Engineer: The target is the CheW-like protein from Nitrospirillum amazonense: MAEDGVLLTMERTGRERPALREVFIVVTDMSGRRHALAPSFIAGISDADDTAMNACVTLRTGAVLLITESLDALMSRLGACQR

The starting binder is a nanobody: QVQLVETGGGLVQAGGSLRLSCVASGGTLSTYDVGWFRQAPGKERDFVAGIRRIDGKTYYQDSVKGRFTISRDNAKNTVYLQMNSLKPEDTAVYYCKAIRKSGPYSPELDSVWGRGTLVTVSS

The two are predicted to dock like this:
Amino acid sequence: MAEDGVLLTMERTGRERPALREVFIVVTDMSGRRHALAPSFIAGISDADDTAMNACVTLRTGAVLLITESLDALMSRLGACQR
Amino acid sequence: QVQLVETGGGLVQAGGSLRLSCVASGGTLSTYDVGWFRQAPGKERDFVAGIRRIDGKTYYQDSVKGRFTISRDNAKNTVYLQMNSLKPEDTAVYYCKAIRKSGPYSPELDSVWGRGTLVTVSS
């Protein structure tokens, strides 16, 4: 059983309670399409090429997204989501 | 398919300026991300500056920030590298590279290099 900083919750109709603090991030891929990603669904991030201008995001399903955003910029946004 | 030719290299004294041009033919450069790279003797080819197609955001190696400026002129099918305050360490062959997805849904990238232009900065 793993303990981590991510809380899994089921939203319950009609009752207020502390919610999961998983903040979705919106990223744009290199085709111009937008994706809303939960940080917990990201399996890994790497540079897409040797310019390092774009990131390659691998999802938990194994799907790969080529994101028009650098690895450094994306990591900074993901760090901000933990606060 | 797209072909790239770099021009504007030459010999310049330290503190001087040069403007490099990357002119494309056989394709439309505005459909690519474009990067400048350089290779000094005995060193690997290193990223210098880049400009993204989708949002035009620019990127720079730390050692050139504030001195170099990348820009794009779509009407001339050209990407420029303005190099100011040049140092002997900037001596290298400069290459441009154009990058885009292999296809609309492909996770792979295609890239094309130019032939390079020599920049020599004397002290």

Analyst: All structures and binding outcomes here are computed, not measured.

Engineer: Numbering sequentially, the first variant changes binder lysine 101 to arginine and serine 111 to glycine. Lys101, in CDR3, packs against target Met30 and Leu66 and hydrogen-bonds to Ser31; Ser111 has no steady contact. True or false: predicted binding weakens.

Analyst: True, and no reliable pose emerges. Either substitution could be responsible, so the starting design remains the running best.

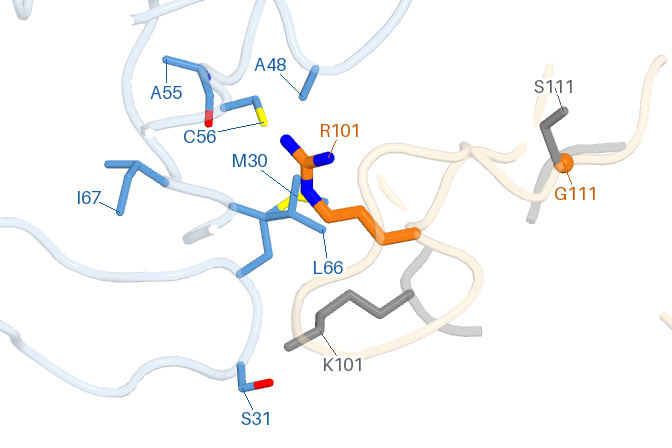
Lysine 101 to arginine and serine 111 to glycine, overlaid on the earlier pose near target Met30, Ser31 and Leu66, with old side chains gray, new ones orange and target residues blue. Only one of the repeated predictions is pictured each time, with dashes for its possible hydrogen bonds; a bond that most other predictions lack is treated as absent in the text.

Engineer: Does lysine 101 to alanine, with proline 107 to asparagine, improve predicted binding? Pro107 rests against target Val64.

Analyst: Yes, and both carry forward. Ala101 keeps the target Met30 contact, Asn107 grazes Val64 and Leu66, and binder Tyr105 loses target Arg33. Fewer contacts don't explain a gain, though CDR3 may settle more easily.

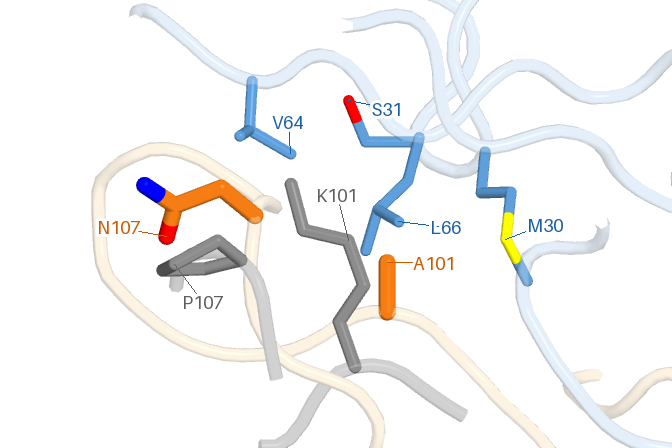
Lysine 101 to alanine and proline 107 to asparagine, near target Met30, Ser31, Val64 and Leu66.

Engineer: Suppose we introduce arginine 53 to serine and alanine 101 to lysine. Arg53, in CDR2, brushes target Met30 and Ser31, while Ala101 lies against Met30. What happens?

Analyst: Predicted binding weakens sharply, with no dependable pose, so both are dropped. Serine may lack arginine's reach, but the returning lysine could also contribute.

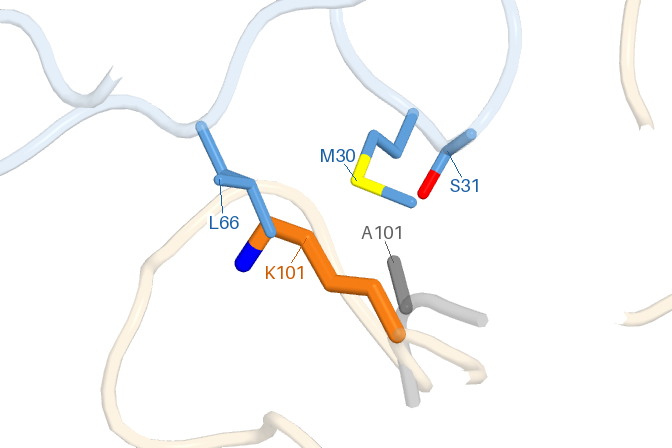
Alanine 101 to lysine, near target Met30, Ser31 and Leu66.

Engineer: What happens with isoleucine 54 to tyrosine and serine 106 to alanine? Ile54 packs against target Thr68; Ser106 skims Ser31 and Leu66.

Analyst: Predicted binding goes up, giving a new running best. Tyr54 spans target Thr28 and Thr68, while Ala106 keeps the same light contacts. The ring's broader coverage may help, but its contribution isn't isolated.

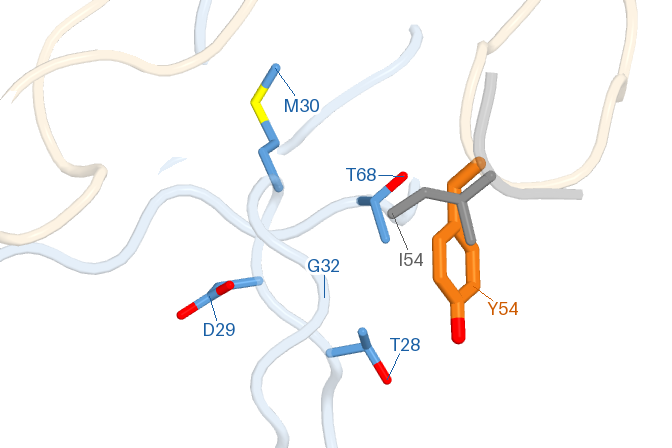
Isoleucine 54 to tyrosine, near target Thr28 and Thr68.

Engineer: Suppose we change tyrosine 54 to leucine, replacing the ring on those two threonines. Would the binder be poorer?

Analyst: No, it is predicted to be better, and leucine stays. It packs against target Met30, Gly32 and Thr68. Binder Arg52 also gains a hydrogen bond to the target's Thr68 backbone, and binder Asn107 settles against target Val64. A compact hydrophobic side chain probably fits more snugly than the ring.

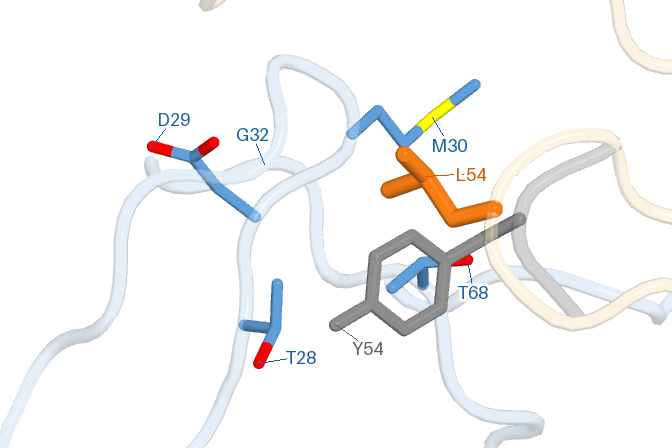
Tyrosine 54 to leucine, near target Thr28, Met30, Gly32 and Thr68.

Engineer: Next come arginine 52 to leucine and alanine 101 to leucine. Arg52 packs against target Met53 and Thr68 and hydrogen-bonds to both backbones; Ala101 touches Met30. True or false: predicted binding weakens.

Analyst: True, severely, and the pose becomes uncertain. Leucine's side chain cannot make those hydrogen bonds, though added bulk at 101 might also hurt. Neither stays.

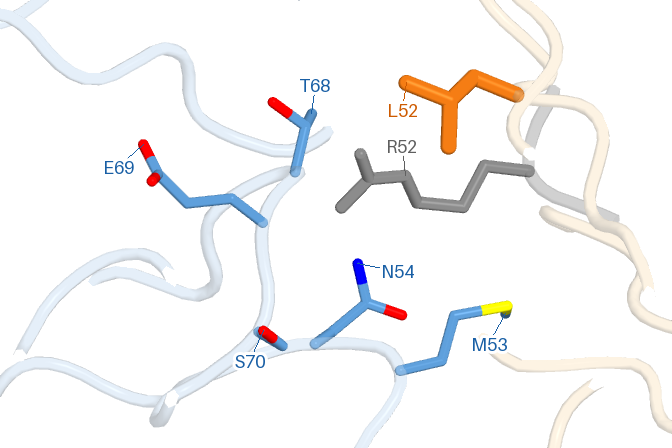
Arginine 52 to leucine, near target Met53, Asn54 and Thr68.

Engineer: Is aspartate 33 to isoleucine, with glutamate 108 to serine, an improvement? Asp33, in CDR1, touches target Met53 and hydrogen-bonds to Asn54; Glu108 grazes Leu66.

Analyst: No, a large predicted regression without a trustworthy pose, so both go. Isoleucine offers the target's Asn54 no polar partner, a plausible but unisolated cause.

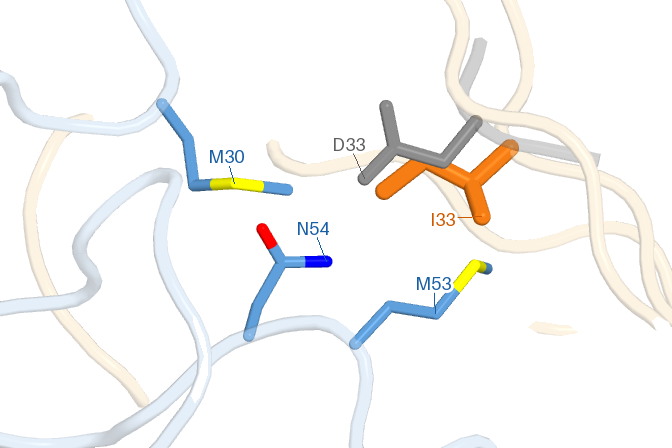
Aspartate 33 to isoleucine, near target Met30, Met53 and Asn54.

Engineer: Suppose we introduce arginine 52 to histidine and isoleucine 99 to valine. Arg52 still holds target Met53 and Thr68, and Ile99 packs against Asp49. What happens?

Analyst: Predicted binding improves, and both carry forward. His52 keeps the packing and backbone bond to target Met53, trading Thr68 for a hydrogen bond to Asn54. Val99 only brushes target Met30 and Asp49.

Binder Phe47 now reaches target Met53, and binder Lys97 adds a salt bridge to target Asp49, although binder Asp33 and Leu54 lose their packing on target Met53 and Met30, respectively. The smaller pair may let that target loop sit closer.

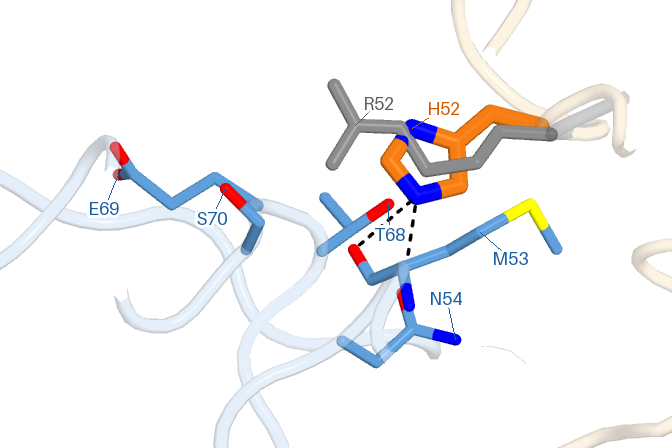
Arginine 52 to histidine, near target Met53, Asn54 and Thr68.

Engineer: What happens with lysine 97 to glutamine? This CDR3 lysine forms salt bridges with target Asp49 and Asp50.

Analyst: Predicted binding falls steeply, leaving no convincing pose, so lysine stays. Glutamine is polar but neutral, and the adjacent aspartates probably need a positive partner.

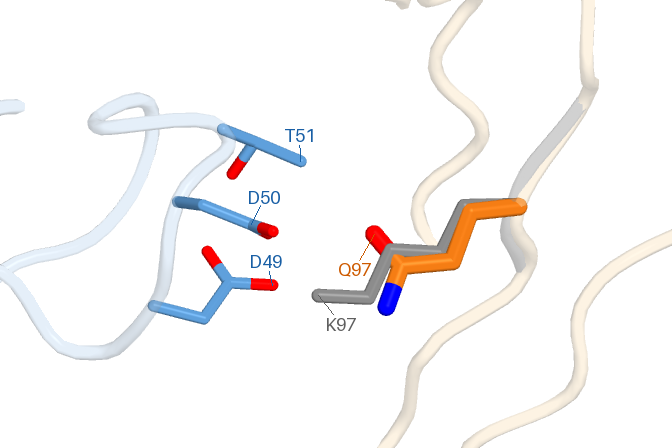
Lysine 97 to glutamine, overlaid on the earlier pose near target Asp49, Asp50 and Thr51.

Engineer: Suppose glycine 50 to tyrosine and valine 99 to aspartate were present. Gly50 lightly touches target Met53, as Val99 does Met30 and Asp49. Would the binder be poorer?

Analyst: Yes, far poorer in the prediction, with no settled pose. Tyrosine may crowd the target's Met53, and aspartate may repel its Asp49. Both are discarded.

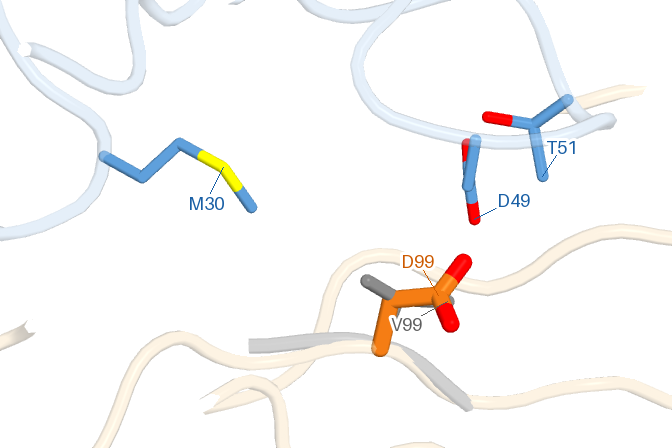
Valine 99 to aspartate, overlaid on the earlier pose near target Met30, Asp49 and Thr51.

Engineer: Take tyrosine 59 to methionine and alanine 106 to proline. Tyr59 packs against target Met53; Ala106 skims Ser31 and Leu66. True or false: predicted binding weakens.

Analyst: True, greatly, so neither is kept. Yet Met59 touches target Ala52, Met53 and Ser70, and Pro106 meets Cys56 and Val64. Binder Pro104 gains contacts with target Asp29 and Leu66, while binder Leu54 loses target Gly32. The contacts don't explain the decline, though proline may reshape CDR3 unfavorably.

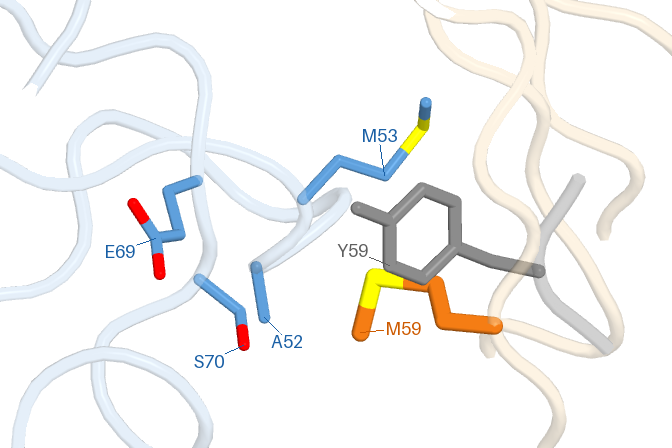
Tyrosine 59 to methionine, near target Ala52, Met53 and Ser70.

Engineer: Does alanine 101 to lysine, with alanine 106 to serine, improve things? Both alanines graze target Leu66, with Ala101 also near Met30 and Ala106 near Ser31.

Analyst: No, it is a predicted regression, and the alanines stay. Lys101 packs against target Met30 and hydrogen-bonds to Ser31, while Ser106 just brushes Leu66. Binder Pro104 bonds to target Ser31, and binder Tyr105 regains target Arg33. Again, extra CDR3 contacts bring no net benefit, for reasons that remain unclear.

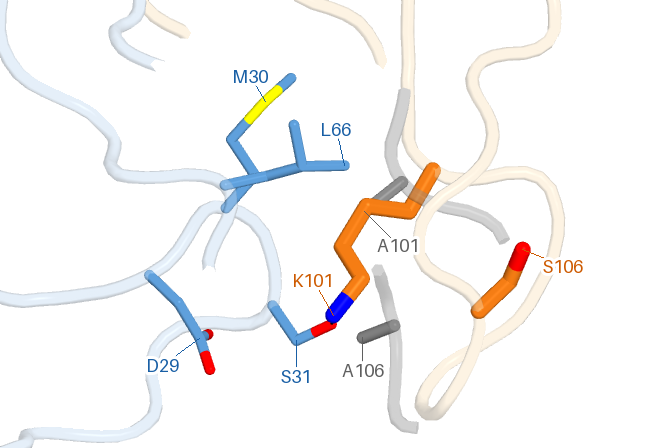
Alanine 101 to lysine and alanine 106 to serine, near target Met30, Ser31 and Leu66.

Engineer: Suppose we introduce glycine 50 to alanine alone, where the glycine makes slight contact with target Met53. What happens?

Analyst: Binding is expected to weaken drastically, and no firm pose appears. Glycine stays. Apparently even a methyl group is too much, perhaps because the target's Met53 needs that space, which would also fit the tyrosine result.

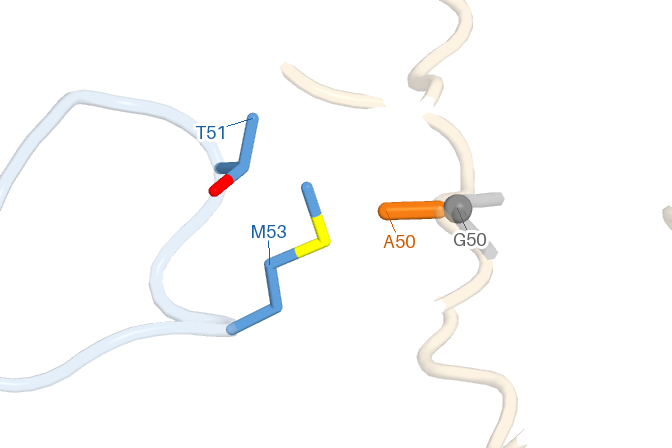
Glycine 50 to alanine, near target Thr51 and Met53.

Engineer: What happens with aspartate 33 to tyrosine and arginine 53 to tryptophan? Asp33 hydrogen-bonds to target Asn54, and Arg53 to the Met30 backbone.

Analyst: Predicted binding drops sharply, with the pose unresolved, so neither survives. Two bulky rings may disrupt these polar contacts, but their effects can't be separated.

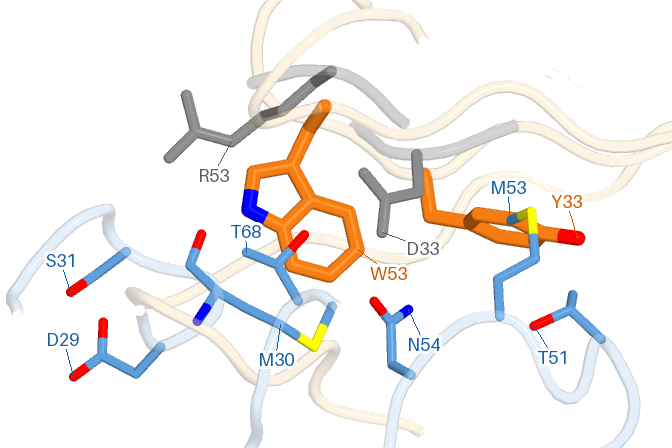
Aspartate 33 to tyrosine and arginine 53 to tryptophan, overlaid on the earlier pose near target Met30 and Asn54.

Engineer: Suppose leucine 109 to lysine were present. This CDR3 leucine nestles among target Met30, Ala48, Asp49 and Leu66. Would the binder be poorer?

Analyst: Yes, much poorer by prediction, with no credible pose. Despite the target's nearby Asp49, the patch is mostly hydrophobic, so burying a charge is probably costly. Leucine stays.

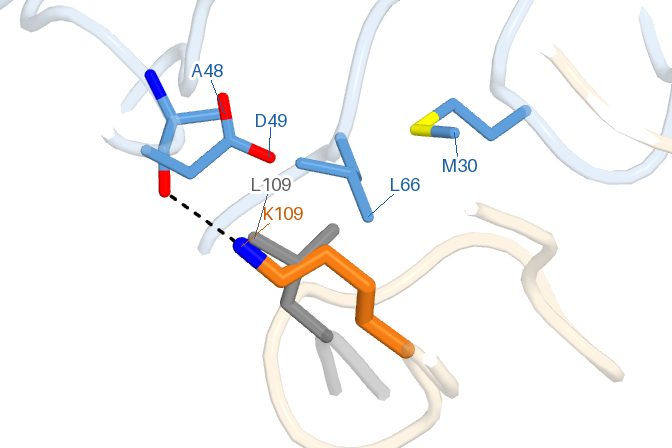
Leucine 109 to lysine, near target Met30, Ala48, Asp49 and Leu66.

Engineer: Now pair aspartate 33 to tyrosine with arginine 100 to aspartate. Asp33 bonds to target Asn54, and Arg100 brushes Met30. True or false: predicted binding weakens.

Analyst: True, by a wide margin, and the pose is unreliable. Both are dropped. Every variant replacing Asp33 fares badly, suggesting its hydrogen bond matters, although each includes another substitution, here a charge reversal.

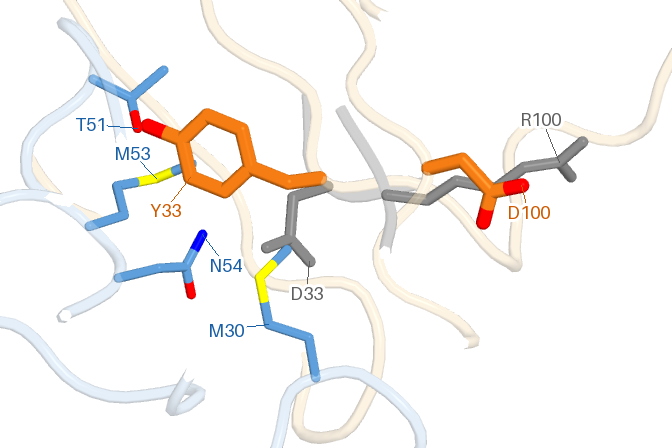
Aspartate 33 to tyrosine and arginine 100 to aspartate, overlaid on the earlier pose near target Met30 and Asn54.

Engineer: Is histidine 52 to serine an improvement? His52 packs against target Met53 and hydrogen-bonds to its backbone and to Asn54.

Analyst: No, a major predicted regression, so histidine remains. Ser52 makes no lasting contact. Binder Asp33 regains target Met53, but binder Phe47 loses it, and binder Leu54 leaves target Gly32. Position 52 seems to need both hydrogen bonding and reach, which arginine and histidine supply.

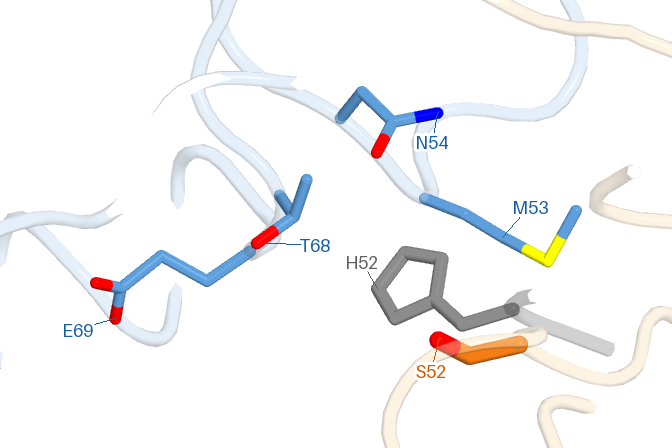
Histidine 52 to serine, near target Met53, Asn54 and Thr68.

Engineer: Suppose we introduce valine 99 to threonine and leucine 109 to asparagine. Val99 grazes target Met30 and Asp49; Leu109 packs against both, plus Ala48 and Leu66. What happens?

Analyst: Predicted binding weakens greatly, with no assured pose, and both are rejected. Each puts a polar group beside the target's Met30, probably weakening hydrophobic packing.

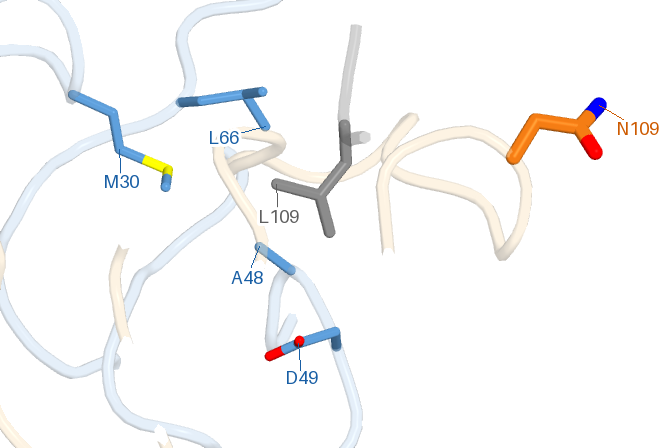
Leucine 109 to asparagine, overlaid on the earlier pose near target Met30, Ala48, Asp49 and Leu66.

Engineer: What happens with leucine 109 to asparagine alone, on that same patch?

Analyst: Predicted binding again falls heavily, without a reliable pose, so this substitution suffices without the threonine. Neither a charged nor a neutral polar replacement works, suggesting that leucine's hydrophobic bulk matters. It stays.

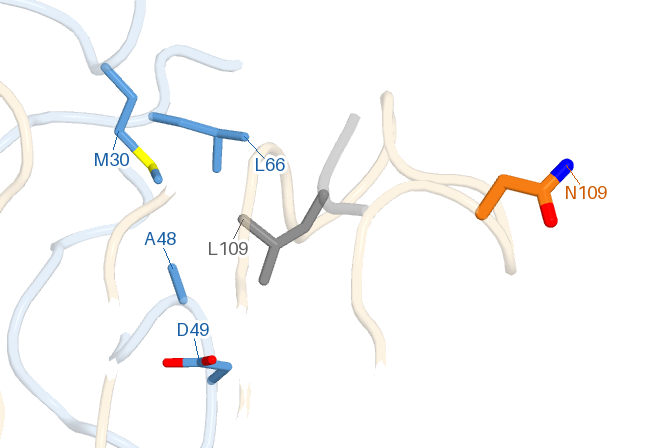
Leucine 109 to asparagine alone, overlaid on the earlier pose near target Met30, Ala48, Asp49 and Leu66.

Engineer: Which design is best overall?

Analyst: The one carrying His52, Leu54, Val99, Ala101, Ala106 and Asn107. It has a confidently modelled interface and is predicted to bind far better than the start.

Its sequence is: QVQLVETGGGLVQAGGSLRLSCVASGGTLSTYDVGWFRQAPGKERDFVAGIHRLDGKTYYQDSVKGRFTISRDNAKNTVYLQMNSLKPEDTAVYYCKAVRASGPYANELDSVWGRGTLVTVSS

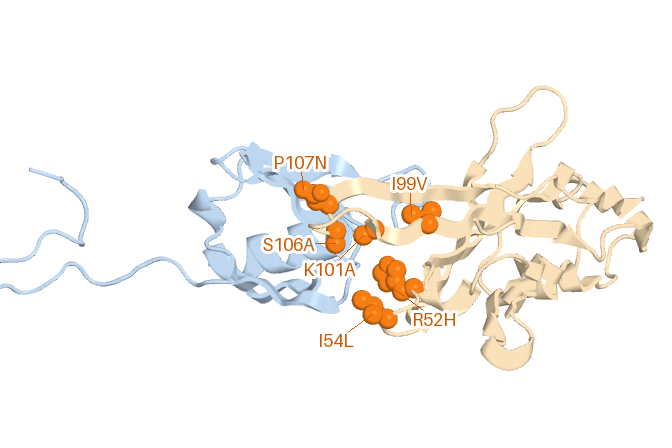
The final complex, with the target pale blue, the binder pale orange and side chains that differ from the start as orange spheres.

Engineer: What does this target want from a binder?

Analyst: The predictions favor a positive Lys97 against target Asp49 and Asp50, and a hydrophobic Leu109 against target Met30, Ala48 and Leu66. They favor His52 hydrogen-bonding to the target's Met53 backbone and Asn54, no side chain at binder position 50, and leucine over tyrosine at 54, against target Gly32 and Thr68.

Binder Phe37, Phe47 and Tyr59 provide aromatic packing along target Asp50, Thr51 and Met53, though none is varied alone. Evidence from paired substitutions also supports keeping binder Asp33 and Arg53 for their hydrogen bonds, and alanines at 101 and 106.

The predictions argue against neutralizing 97, making 109 polar, shrinking 52 to serine, enlarging 50, or assuming that more CDR3 contacts make a better design.